Designing a nanobody against the UPF0102 protein ENL50_10965

A glutamine projects from a helix of our target, the UPF0102 protein ENL50_10965 from a Deltaproteobacteria bacterium, offering an amide that can both donate and accept hydrogen bonds. Nearby lie hydrophobic side chains, a basic loop and a strand.

Target sequence: MFFKQKLGEKGEKLARGYLRKKGYRILEERYRTRFGELDLICREGKTIIFVEVRARKLEDGIKVEESIRDRKIEHLVKSAQVWLGRKRLKGFKLRFDLISVNFAIHPPELVHYPGWIQSHLDL

Starting nanobody (VHH), 115 residues: QVQLVESGGGLVQAGGSLRLSCAASGFTSSILVMYWYRQAPGKEREWVAAIYVVIDRTEYADSVKGRFTISRDNAKNTVYLQMNSLKPEDTAVYYCYVQGVGNYWGQGTQVTVSA

All structures and binding effects here are computed, and none is measured. Numbering runs sequentially along each chain, without an antibody scheme.

At the start, the binder's L32 (CDR1), Y52 and V54 (both CDR2) surround that glutamine, target Q81. Binder E59 pairs with target R88 and K90, while CDR3 lies along target F92 to L94. Each candidate is made from the template, meaning the best design so far, and compared with it.

Candidate 1. The V54→L + R57→K + Q99→L + N103→E variant probably binds worse, by prediction. In the template, V54 rests against target K78 and Q81, while R57, Q99 and N103 hydrogen-bond to the target backbone at G85, F92 and L94 respectively. Leucine and charged glutamate side chains cannot donate such bonds, which may matter, but the variant has no reliable modelled placement to check.

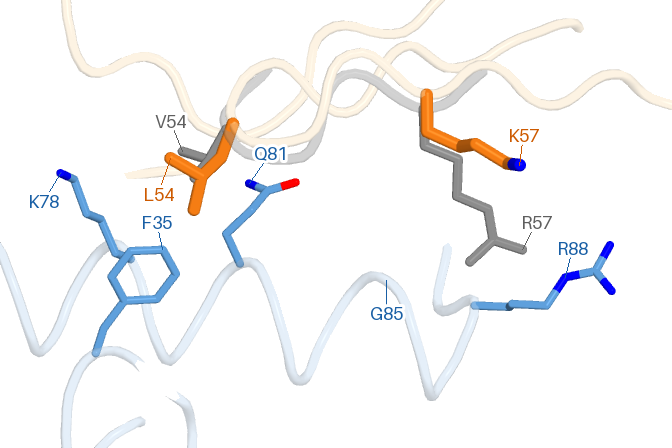
V54→L + R57→K laid onto the template's pose, with old side chains in gray, new ones in orange, and target residues including K78, Q81 and G85 in blue. Dashes in these pictures mark polar contacts in a single prediction; the text counts only contacts that most of the models share.

Candidate 2. The T28→S + V33→I + V54→I + I55→R variant is predicted to bind worse. Apart from V54, the replaced residues only graze the target, I55 doing so at R34, Q81 and V82. An arginine near target R34 could be repelled, but with no dependable pose the contacts leave the loss unexplained.

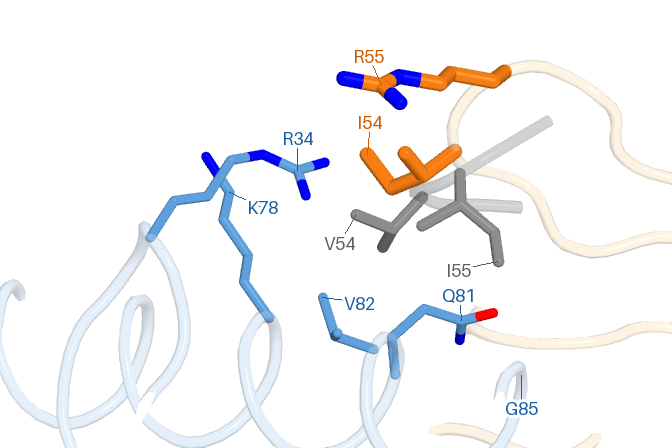
V54→I + I55→R laid onto the template's pose, beside target R34, K78, Q81 and V82.

Candidate 3. What Y35→L + I55→H + R57→Y + G100→Y does to predicted binding is weaken it. The binder gives up the ring that lies against target K90 and the arginine that bonds to target G85, and adds bulk near target L94 and F96. Any of these could be costly, and the new geometry is uncertain.

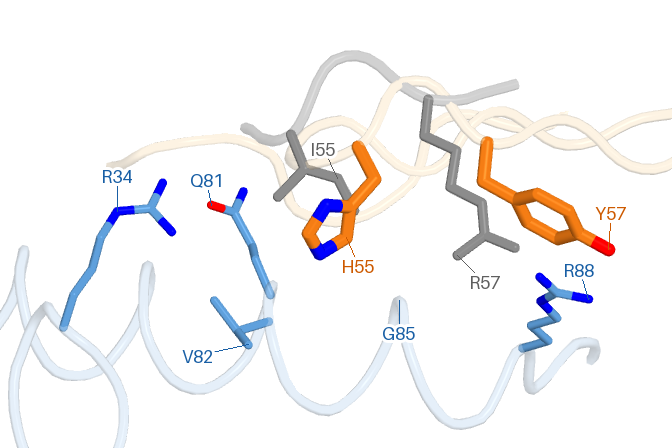
I55→H + R57→Y with target R34, Q81, G85 and R88.

Candidate 4. L32→F + V53→T + V54→L + R57→K, applied to the template, yields a far tighter predicted binder, in a shifted pose. Where L32 met target V77 and Q81, F32 reaches V77, L94 and F96, a hydrophobic patch suited to an aromatic ring. T53 adds a hydroxyl and hydrogen-bonds to target Q81, which valine only brushed. L54 covers target V77 and K78 and bonds to Q81 through its backbone, and the unchanged I55 settles against target F35, K78 and Q81.

There are costs: K57 merely grazes target G85, binder Y37 and Y97 lose their bonds to target G91 and F92, and E59 loses its salt bridge to target K90. Better packing and bonding around the helix plausibly outweigh these, though no substitution can be credited alone. All four are carried forward in the new template.

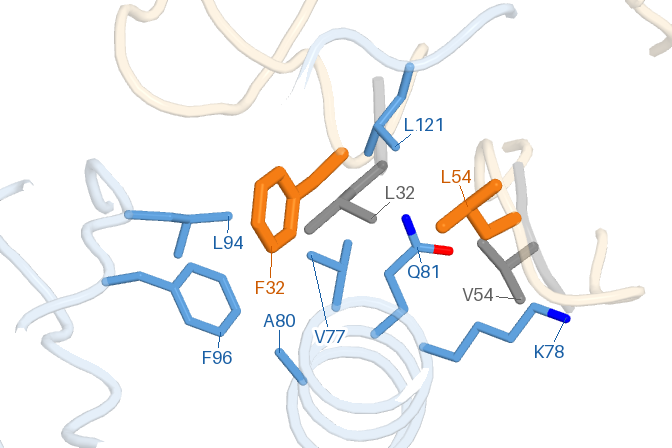
L32→F + V54→L with target V77, K78, Q81, L94 and F96.

Candidate 5. For F32→Y + Y52→L, the predicted consequence for complex formation is a large loss. The first substitution adds a hydroxyl to a ring that sits among hydrophobic target residues, and the second removes the ring lying over target Q81 and G85. Either may be responsible, as no trustworthy pose emerges.

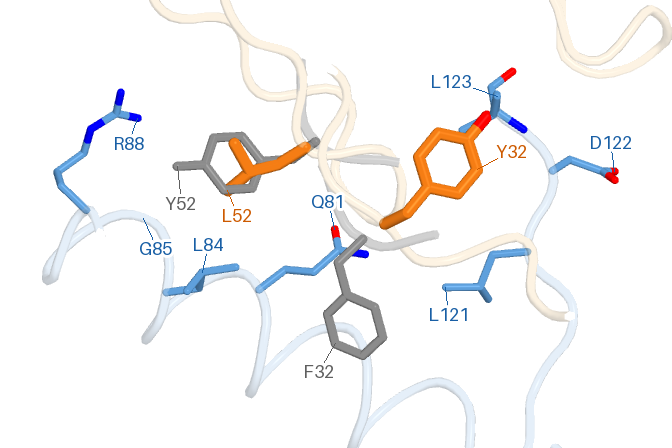
F32→Y + Y52→L laid onto the template's pose, with target Q81, L84, G85 and L121.

Candidate 6. The S30→M + G100→K variant is expected to bind far worse. In the template, S30 touches target L121, and G100 in CDR3 pairs backbone to backbone with target L94. Glycine may permit a close approach that lysine obstructs, although the variant cannot be placed well enough to tell.

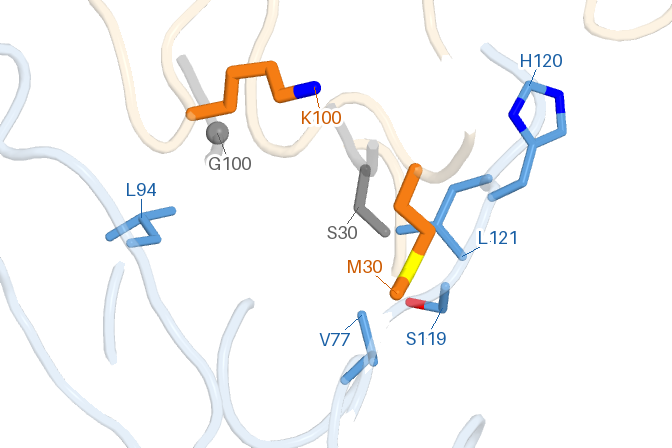
S30→M + G100→K laid onto the template's pose, near target V77, L94 and L121.

Candidate 7. The Y52→V + L54→S variant binds far worse in the computation. Both substitutions shrink CDR2 side chains that cover the target helix, Y52 at Q81 and G85, and L54 at V77 and K78. Lost packing is a reasonable inference, with no firm pose to confirm it.

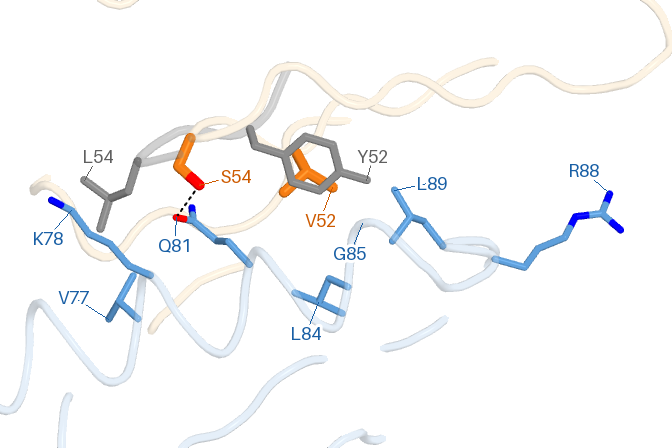
Y52→V + L54→S with target V77, K78, Q81 and G85.

Candidate 8. What F32→L + N103→E does to modelled binding is weaken it. L32 still reaches target V77, L94 and F96 and adds a backbone bond to Q81, but may fill the patch less fully than a ring. E103 leans on target G91 and F92 without the hydrogen bond that N103 made to the F92 backbone. Elsewhere, binder Y35, W47 and Y97 let go of target K90, and gains such as a bond from S30 to target L121 apparently do not compensate.

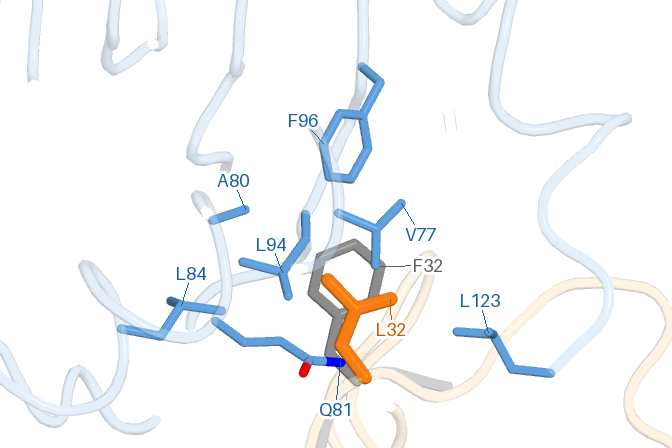
F32→L with target V77, Q81, L94 and F96.

Candidate 9. Y52→L + T53→V + I55→L + V101→I, applied to the template, yields a far looser predicted binder. The pose shifts, and V53, lacking a hydroxyl, loses the bond to target Q81. Whereas I55 lay against target F35, K78, Q81 and V82, L55 only skims G85. The salt bridge from E59 to target R88 also goes. I101 gains packing against target V77, F96, I117, Q118 and L121, so a local gain in CDR3 can accompany an overall loss, here seemingly centred on CDR2.

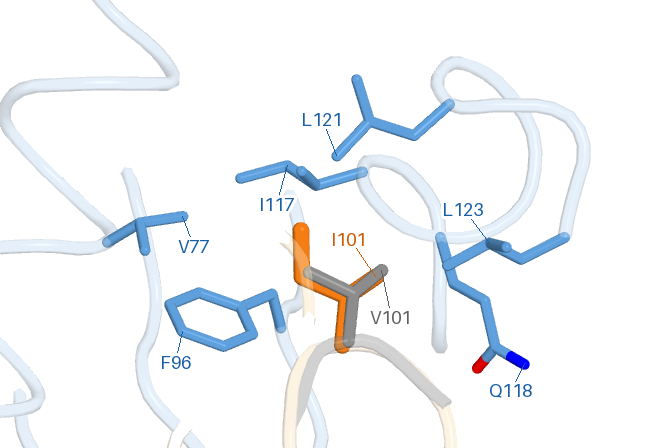
V101→I with the old binder laid onto the new pose, among target V77, F96, I117, Q118 and L121.

Candidate 10. For Q99→E + G100→F, the computed consequence for binding is a large loss. Q99 hydrogen-bonds to the backbone of target L89, K90 and F92. Glutamate has a similar shape but lacks the amide donor, and phenylalanine may crowd the pairing of position 100 with target L94. Both ideas remain conjecture without a settled pose.

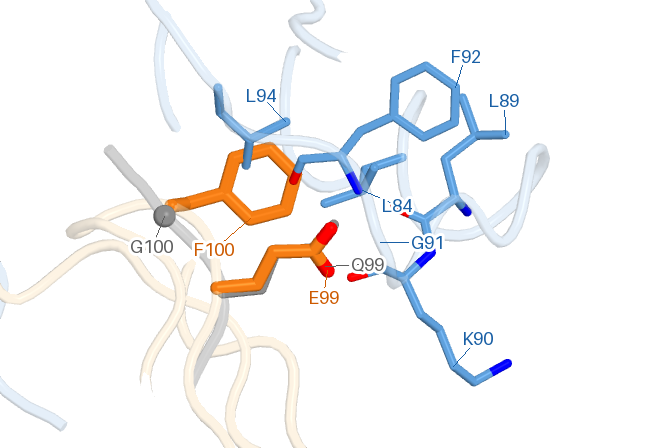
Q99→E + G100→F laid onto the template's pose, beside target L89, K90, F92 and L94.

Candidate 11. The Y35→F + L54→Y + Y97→M + G100→N variant probably binds far worse, according to the prediction. Y35 rests on target K90, and Y97 makes a hydrogen bond to that residue's backbone which methionine is unlikely to replace. Positions 54 and 100 also grow where they already meet the target. No clear placement separates these effects.

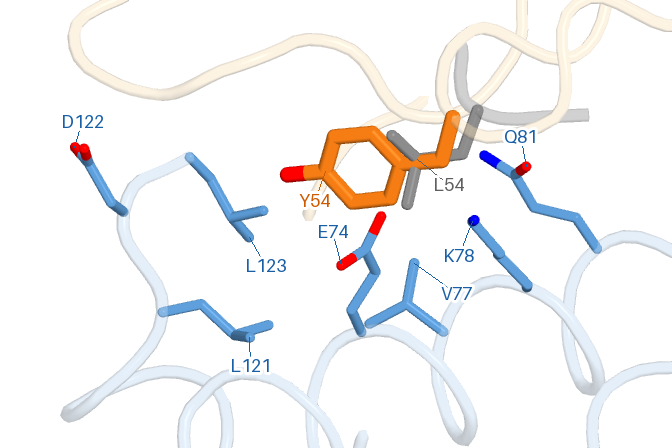
L54→Y with target E74, V77, K78 and Q81.

Candidate 12. The S30→Y + F32→M + L54→Q + N103→E variant is predicted to bind worse. In a shifted pose, M32 keeps the hydrophobic patch and Y30 touches target V77 as well as L121. Q54 retains the backbone bond to target Q81 but loses leucine's packing against V77 and K78. E103 meets target K93 instead of bonding to F92, and the bonds from Y97 to target K90 and from Q99 to target L89 and K90 disappear. A poorer hold on both helix and loop would explain the result.

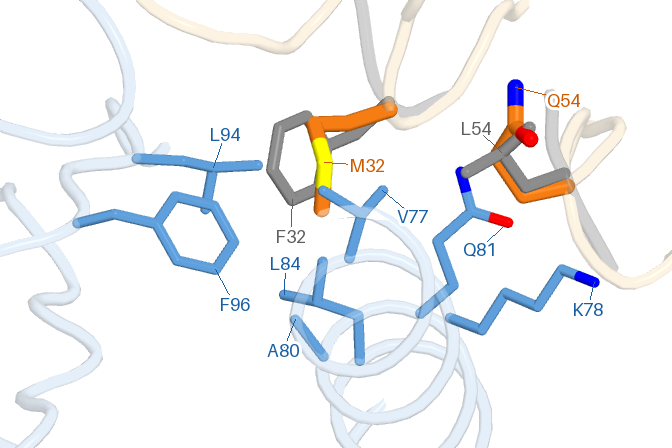
F32→M + L54→Q with target V77, K78, Q81, L94 and F96.

Candidate 13. What S30→P + I55→T does to predicted binding is weaken it greatly. Proline may distort CDR1 near target L121. Threonine keeps isoleucine's branching but offers less hydrophobic surface to target F35 and V82. The modelled complex is too uncertain to decide between them.

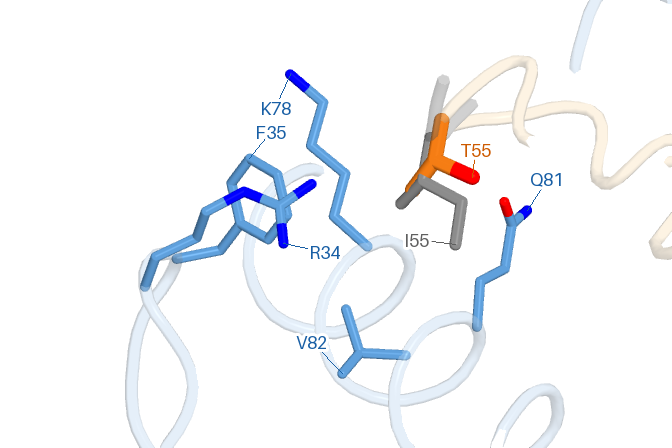
I55→T laid onto the template's pose, with target F35, K78, Q81 and V82.

Candidate 14. I55→Q + K57→Q + Q99→G + V101→Q, applied to the template, yields a far looser binder in the model, with no reliable pose. K57 and V101 have only light contacts to lose. Suspicion therefore falls on making position 55 polar and removing the Q99 side chain that bonds to the target loop.

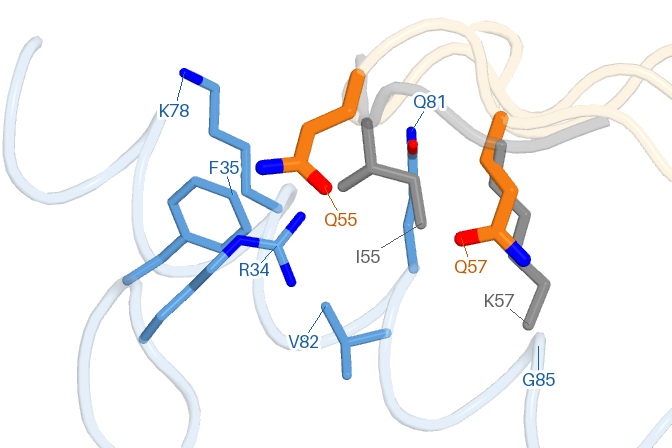
I55→Q + K57→Q laid onto the template's pose, near target F35, Q81, V82 and G85.

Candidate 15. For F32→L + L54→V, the predicted consequence for complex formation is a large loss. Both positions return to their smaller starting residues, and no convincing pose remains. F32 and L54 share target V77, so together they may seat the binder on the helix. T53 and K57, still present, are not enough to preserve the earlier gain.

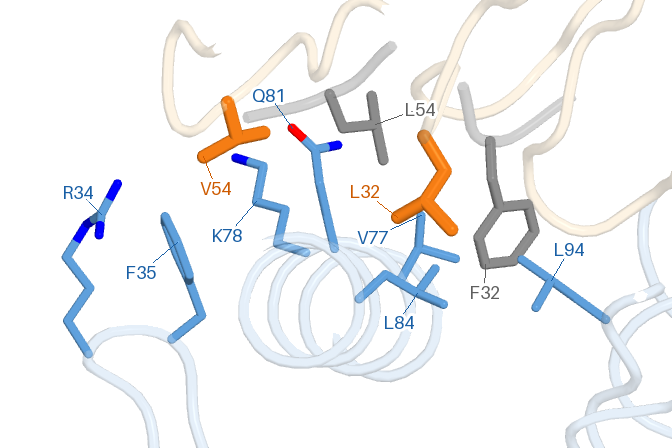
F32→L + L54→V with target V77, K78, Q81 and L94.

Candidate 16. The T28→I + V101→L variant is expected to bind better. Where V101 only brushed target K93, L94 and Q118, the longer L101 lies against I117 and Q118. Position 28 makes no lasting contact before or after, but its neighbour F27 now meets target L121 and L123, and K57 settles onto target G85. L101 offers the more direct explanation, although I28 could help by reshaping CDR1. Both substitutions are kept.

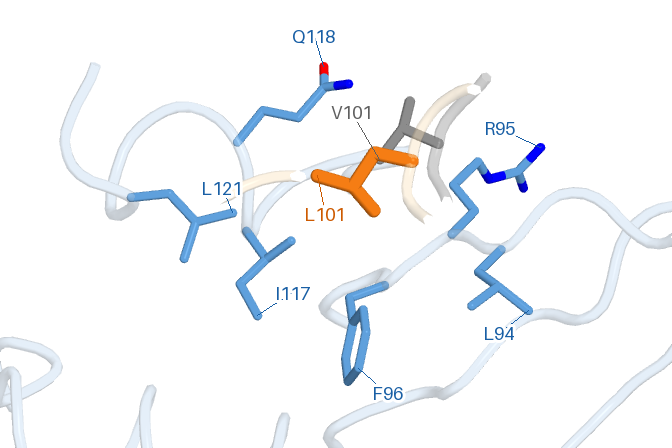
V101→L with target L94, F96, I117 and Q118.

Candidate 16 is the best design overall. It carries T28→I + L32→F + V53→T + V54→L + R57→K + V101→L, has a confidently modelled interface, and is predicted to bind far better than the start.

Final sequence: QVQLVESGGGLVQAGGSLRLSCAASGFISSIFVMYWYRQAPGKEREWVAAIYTLIDKTEYADSVKGRFTISRDNAKNTVYLQMNSLKPEDTAVYYCYVQGLGNYWGQGTQVTVSA

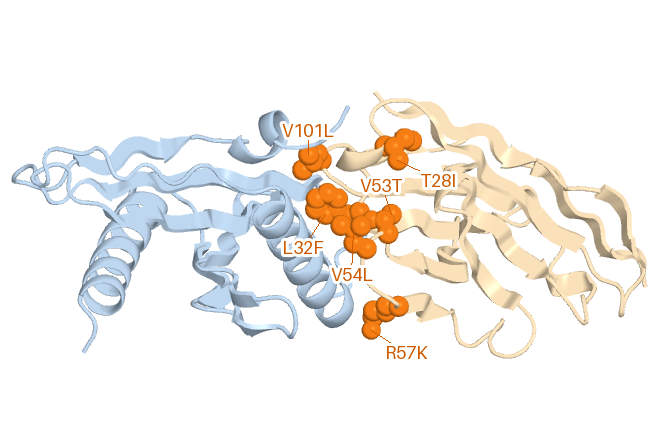
The whole final complex, with the target in pale blue, the binder in pale orange, and side chains that differ from the start as orange spheres.

What does this target want from a binder? Substitutions always come in groups here, so each positional preference is an inference. On the helix, the predictions favor hydrophobic packing around a hydrogen-bonded target Q81. The binder supplies phenylalanine at 32 for target V77, L94 and F96, tyrosine at 52 over Q81 and G85, leucine at 54 for V77 and K78, and isoleucine at 55 for F35 and V82. A small hydroxyl side chain at 53 joins the backbone of 32, 54 and 55 in bonding to Q81.

Along the target's loop and strand, the predictions favor side chains that can bond to backbone, namely binder Y97, Q99 and N103, with glycine at 100. Binder Y35 and W47 cover target K90, and E59 pairs with target R88. Binder L101 and F27 extend the packing toward the target's C-terminus.

The predictions disfavor designs that put a side chain at 100, replace the amide at 99, place glutamate at 103, remove the ring at 32 or 52, or make 54 or 55 polar. Even conservative swaps appear among the large losses, which suggests that shape matters here as well as hydrophobicity.